The starting design was a 94-residue helical minibinder that lay with its third helix against the target, an HTH arsR-type domain-containing protein from the TACK group, while its first helix lent support from one side. All structures were predicted, and effects on binding were computed from the modelled interfaces rather than measured.

Target sequence: MDEARRMLKVYRAIDNDHRLNILAVLSNEPGISFNDLAKRIGINRGLLAYHLGVLKRVRLVRCEYERRSKKFTRYWLTEEGMEIVRKFKLNENDEATSIKV

Starting design: DKKDRKKIKKLKRRLKDLKRSLISELKSDGSASELLKALREFRGNLKKIEKEVKELDKKNKGGSKRGRLFRLRIKILIDLVESLMPFLEEEAND

This is the structural model for those sequences.
Amino acid sequence: MDEARRMLKVYRAIDNDHRLNILAVLSNEPGISFNDLAKRIGINRGLLAYHLGVLKRVRLVRCEYERRSKKFTRYWLTEEGMEIVRKFKLNENDEATSIKV
Amino acid sequence: DKKDRKKIKKLKRRLKDLKRSLISELKSDGSASELLKALREFRGNLKKIEKEVKELDKKNKGGSKRGRLFRLRIKILIDLVESLMPFLEEEAND
């Protein structure tokens, strides 16, 4: 039952167009900065911070601070995050799996 | 065209209602057998919506990027439902 609760939390976290796009971008550009990610997704920094928070809470995304500023924070997929990208083919460039904003 | 946009809007509303129903079933005091039956029905309804979206995309020469995202959202939910079934099947067999 704990595994089923985990699955539900993860699937609710990825049931969002912006968060799916974030996962795809992180697969293609691991270690991208917060500011570059906001530009790539095409959303404001506040909304990006919210979505990254959601993905971090379910351990699909991780970050490393380079200073005391979010501007220098870099982002990667976790192993679970990479599994999601592979399962749903979020990073493939074919017509069926292309994701853009 | 206007007809297709209205159809997509109705399908999105249908999906929203299905999600709400699924959450309600997951919170209920029902047995594993009852929940498993509900999940099978939910899966069937999701596949029906996916098929209708695929037909609209085909009609519009390969569909839109928003249509592909909508289909992906449906596929994710189908995967969730199918991933939960083995756990409930084990509970129902006790």

On the binder's third helix, Ile76 sat among target Tyr11, Ile14, Leu20 and Phe88, and Leu80 against target Met7, Leu8 and Tyr11. Binder Arg73 formed salt bridges with target Asp15 and Asp17, while binder Asp79 paired with target Lys87 and hydrogen-bonded to Tyr11. Further along, binder Ser83, Leu84 and Phe87 gathered around target Met7. From the first helix, Lys19 reached target Asp15 and Leu26 rested on target Leu8. Each trial changed the binder and was compared with the baseline, the best design up to that point.

Trial 1 introduced Ile76Leu + Leu80Ile, and the result was a steep decline in predicted binding. Both original residues had occupied the hydrophobic surface around target Tyr11, and the variant could not be placed reliably on the target. Leucine and isoleucine differ only in where they branch, so shape probably mattered here as well as hydrophobicity, although neither change was tested alone.

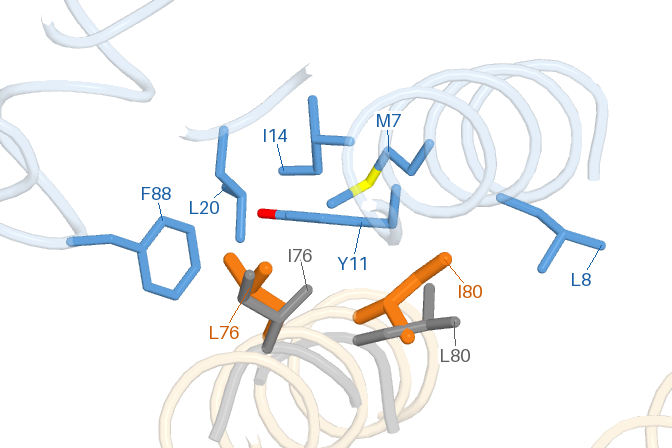
Ile76Leu + Leu80Ile beside target Met7, Leu8, Tyr11, Ile14, Leu20 and Phe88, with old side chains gray, new ones orange and target residues blue. Each close-up shows one of several predicted models, with close polar atoms joined by dashes; some don't hold up in repeat predictions, and the text doesn't count them.

For Leu15Lys, in trial 2, the computed binding outlook was strongly positive. The first-helix leucine had made no consistent contact, whereas the lysine formed a salt bridge with target Asp15. Binder Lys19 also settled against Asp15 and Ile23 against target Arg12, although binder Lys27 came near that arginine's like charge. Added positive charge appeared to suit this acidic site, and the variant became the baseline.

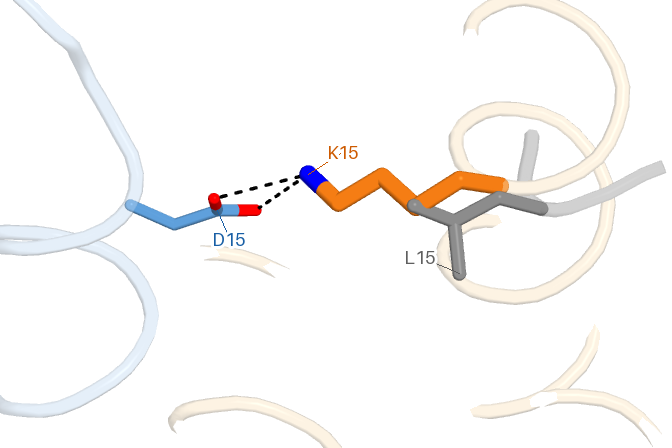
Leu15Lys beside target Asp15.

In trial 3, the Leu69Tyr + Ile76Tyr variant's modelled engagement with the target faded sharply. On the third helix, Leu69 had lain against target Asp17 and Leu20, and Ile76 in its hydrophobic pocket. No dependable arrangement emerged with the tyrosines. Their large, polar-tipped rings may not have fitted, but the loss could not be assigned to either position.

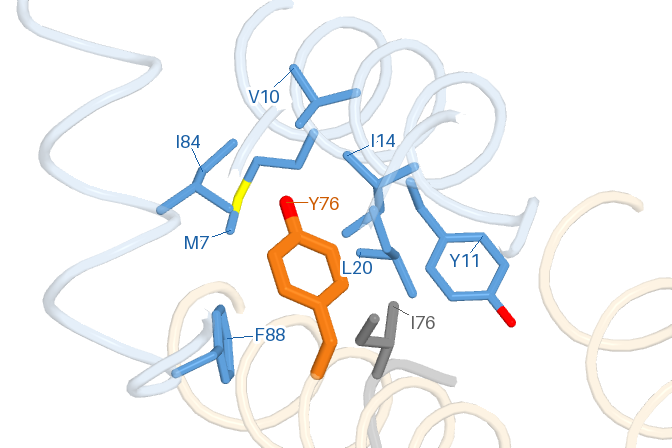
Ile76Tyr among target Met7, Val10, Tyr11, Ile14, Leu20, Ile84 and Phe88.

The predicted grip of the Gly62Arg variant, in trial 4, was no tighter or looser than the baseline's. Neither residue made lasting contact from this loop position, so the added charge apparently had no partner. The glycine was retained.

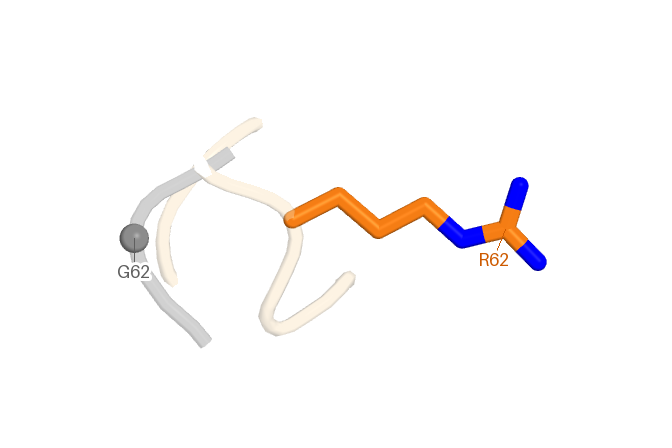
Gly62Arg, with the old binder laid onto the new pose and no target residue close enough to draw.

Introducing Leu80Lys + Ser83Arg in trial 5 brought a decline in predicted binding. Lys80 still touched target Tyr11 but gave up the leucine's contacts with Met7 and Leu8. Arg83 stayed on target Met7 and gained a hydrogen bond to Tyr11, yet lay near the positive target Lys87. Binder Leu84 picked up target Leu8, while the salt bridge from binder Lys15 disappeared along with some first-helix packing. Lost hydrophobic cover and charge repulsion were both plausible causes.

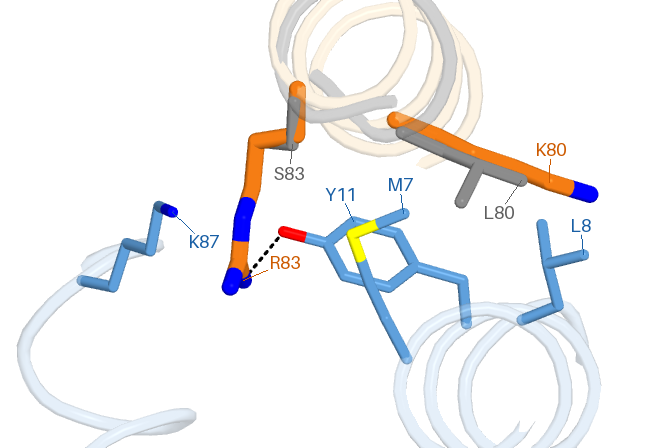
Leu80Lys + Ser83Arg beside target Met7, Leu8, Tyr11 and Lys87.

With Gly63Leu + Arg73Ala, in trial 6, the computed outlook was strongly negative. Loop residue Gly63 had no regular partner, but Arg73 had bridged target Asp15 and Asp17, hydrogen-bonded to the Asp15 backbone and leaned on Asn16 and Leu20. Alanine could supply neither the charge nor the reach, and the variant found no credible placement. Losing the arginine was the likelier cause, though replacing a flexible glycine might also have strained the loop.

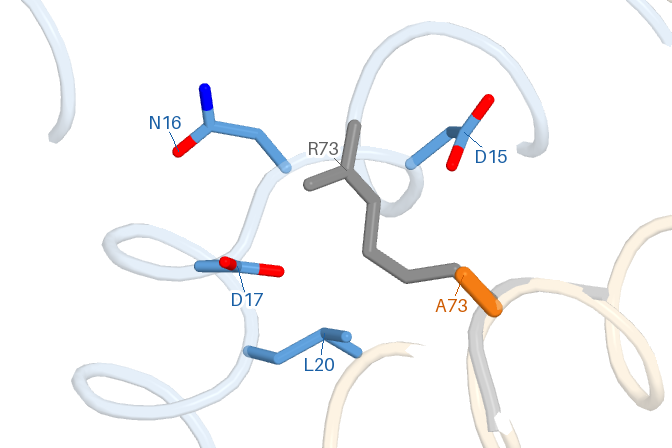
Arg73Ala beside target Asp15, Asn16, Asp17 and Leu20.

In trial 7, the Leu26Phe variant's engagement was predicted to intensify. Like the leucine, the phenylalanine rested on target Leu8, and its broader ring may have covered that side chain more fully. Elsewhere, binder Leu88 reached target Met1 and binder Lys27 no longer lay near target Arg12, although some packing by binder Lys19 and Leu72 was lost. The benefit may therefore have been partly indirect. The change was carried forward.

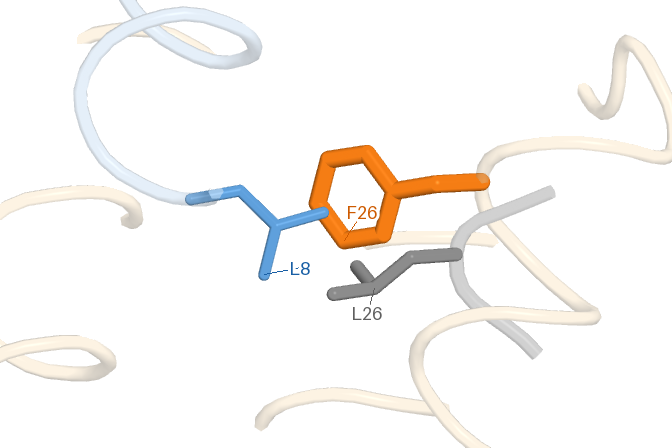
Leu26Phe beside target Leu8.

Glu91Ala, in trial 8, left the modelled grip about as firm as before. The glutamate, late in the third helix, had only grazed target Met1, and the alanine made no lasting contact. There seemed little to lose, and the baseline stood.

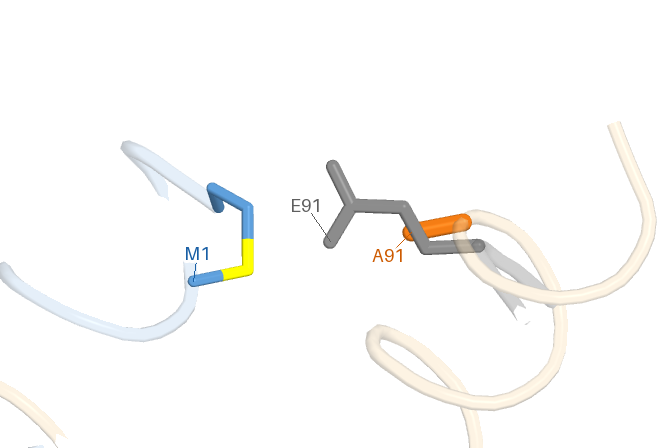
Glu91Ala near target Met1.

Trial 9 introduced Ser83Asn + Phe87Val and yielded an improvement in predicted binding. Asn83 kept the serine's contact with target Met7 and added a hydrogen bond to Tyr11, as Arg83 had done, but without bringing a positive charge near target Lys87. The smaller Val87 kept target Glu3 and let go of Met7. Binder Leu72 also reached target Ile99, and binder Glu91 hydrogen-bonded to the backbone of target Met1. Both changes entered the baseline, though neither could be credited separately.

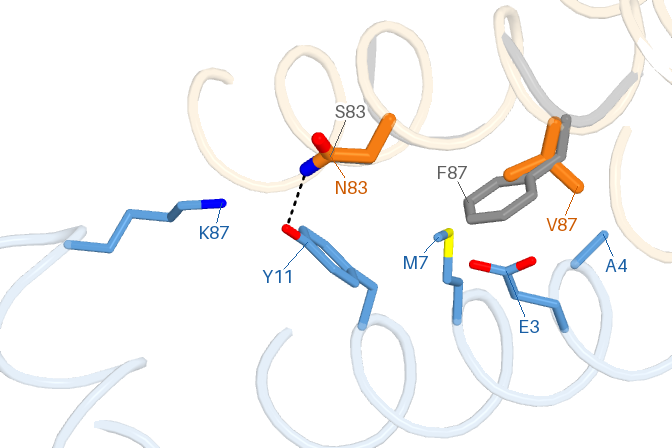
Ser83Asn + Phe87Val beside target Glu3, Ala4, Met7, Tyr11 and Lys87.

The computed outlook for Glu90Arg, in trial 10, was neutral. Where the glutamate had no steady partner, the arginine formed a salt bridge with target Glu3, while binder Leu72 lost target Ile99. An ion pair at the rim of an interface competes with water, which may explain the lack of benefit. The change was not kept.

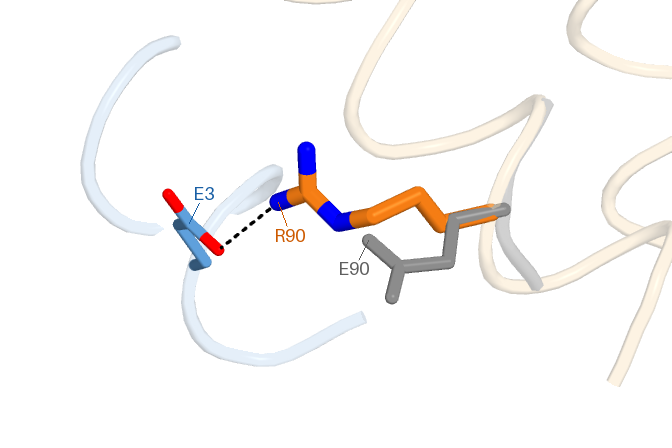
Glu90Arg beside target Glu3.

In trial 11, the Ile23Phe + Asn60Tyr variant's predicted engagement weakened. Phe23 kept the isoleucine's contact with target Arg12 and added Leu8, while position 60, on the second helix, had no consistent partner in either form. Binder Leu84 also gained target Leu8, and binder Leu72 lost Ile99. These contacts did not explain the decline.

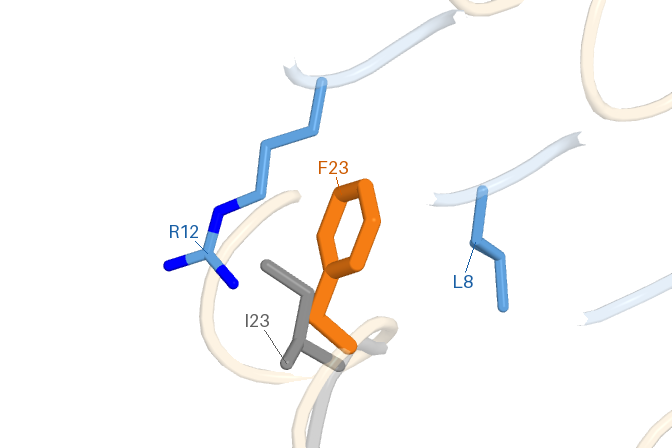
Ile23Phe beside target Leu8 and Arg12.

The Asp94Ser variant of trial 12 was expected to hold the target about as tightly as the baseline, and was set aside. Neither residue engaged the target from the binder's C-terminus. The contact between binder Leu72 and target Ile99 lapsed again, suggesting that it contributed little.

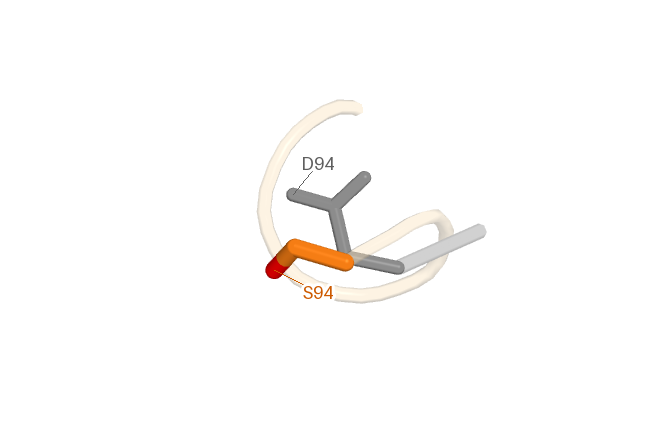
Asp94Ser, with no target residue near enough to show.

Introducing Leu22Ile in trial 13 produced no real shift in predicted binding, and the leucine stayed. Neither isomer made steady contact from this first-helix position, although binder Leu72 parted from target Ile99 and Asn83 from target Met7. Altered branching seemed tolerable outside the contact surface.

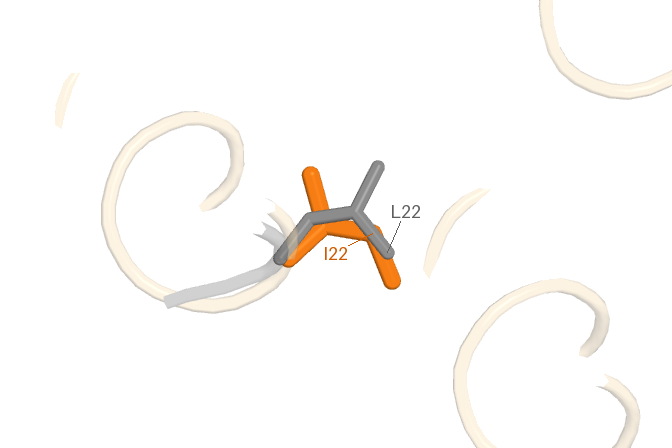
Leu22Ile, with no target residue within drawing range.

For Lys16Ala, in trial 14, the modelled outlook was neutral, and the baseline was unchanged. Although adjacent to binder Lys15, this lysine had no regular target partner, nor did the alanine, and only the contact with target Ile99 was lost. Positive charge on the first helix apparently helped only where it reached an acidic group.

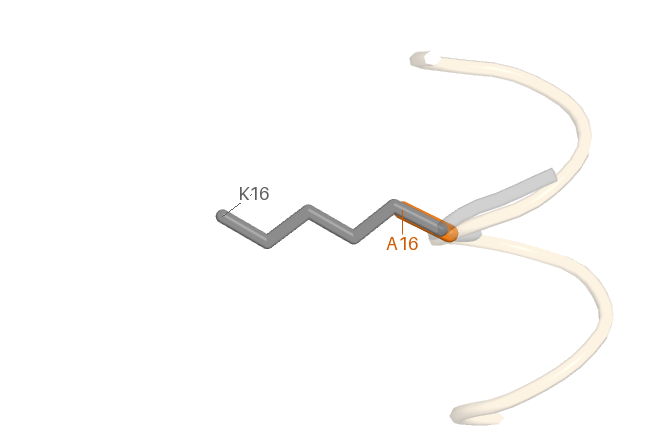
Lys16Ala, with no target residue close enough to appear.

In trial 15, the Ile8Leu variant's computed engagement remained steady. This position, early in the binder's first helix, lay outside the interface with either side chain. Binder Leu72 again slipped from target Ile99, and the change was not adopted.

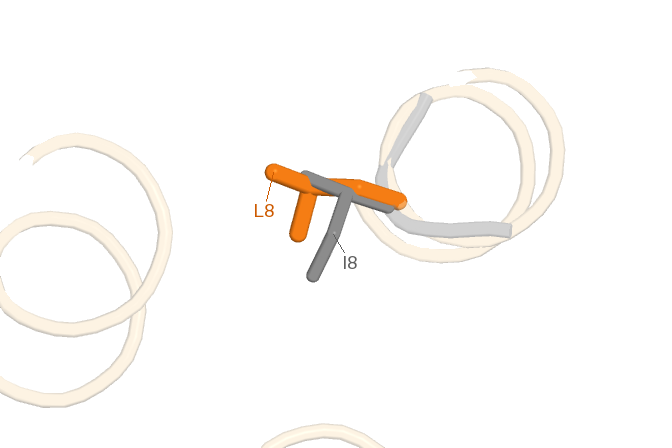
Ile8Leu, with no target residue near enough to draw.

The predicted grip of the Lys19Glu variant, in trial 16, was looser than before. A salt bridge with target Asp15 gave way to neighbouring negative charges. Binder Leu77 also lost its contact with Asp15, as did Leu72 with target Ile99 and Asn83 with target Met7. Exchanging attraction for repulsion was the probable cause, consistent with the gain from Leu15Lys, and Lys19 was retained.

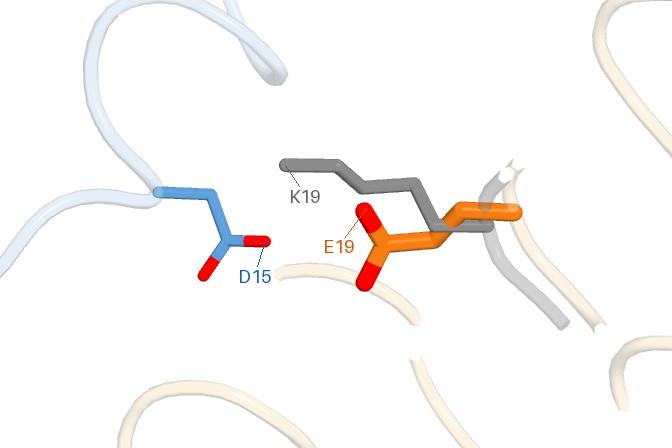
Lys19Glu beside target Asp15.

Trial 17 introduced Asp1Ser, with no appreciable shift in expected binding. The binder's N-terminal residue made no lasting contact before or after, and the baseline stood.

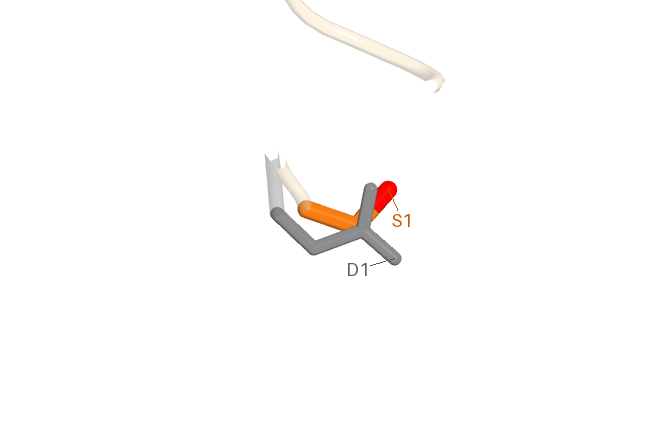
Asp1Ser, with no target residue close enough to show.

The best design overall carried Leu15Lys + Leu26Phe + Ser83Asn + Phe87Val. Its interface was modelled with confidence, and its predicted binding was far better than that of the starting design.

Final design: DKKDRKKIKKLKRRKKDLKRSLISEFKSDGSASELLKALREFRGNLKKIEKEVKELDKKNKGGSKRGRLFRLRIKILIDLVENLMPVLEEEAND

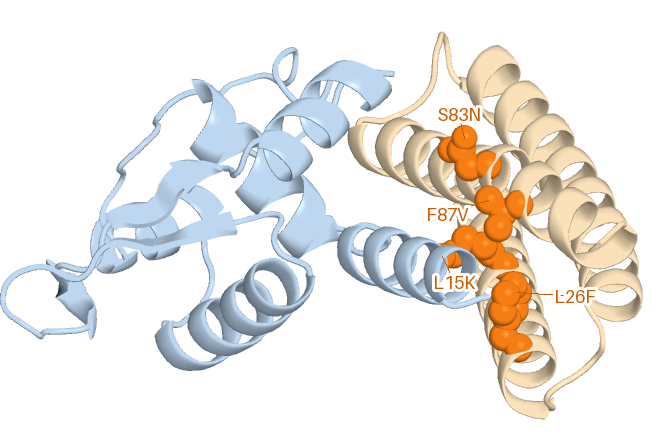
The whole final complex, with the target pale blue, the binder pale orange and side chains that differ from the start as orange spheres.

Taken together, the predictions favored a binder whose third helix fitted closely into the hydrophobic surface around target Tyr11, with isoleucine at 76 and leucine at 80, flanked by Leu69, Leu72 and Leu84. They favored positive charge around target Asp15 and Asp17, supplied by binder Arg73, Lys15 and Lys19. Binder Asp79, never varied, kept its polar links to target Tyr11 and Lys87. An aromatic ring at binder position 26 suited target Leu8, and a neutral hydrogen-bonding residue at 83 was favored in combination with a smaller hydrophobic one at 87.

The predictions disfavored an acidic residue facing target Asp15. They also went against the paired changes that reshaped, enlarged or charged the residues at binder positions 76 and 80, removed Arg73, or placed aromatics at 23 and 60. Single changes at positions that stayed clear of the target, like an added salt bridge at the rim, left predicted binding essentially where it was.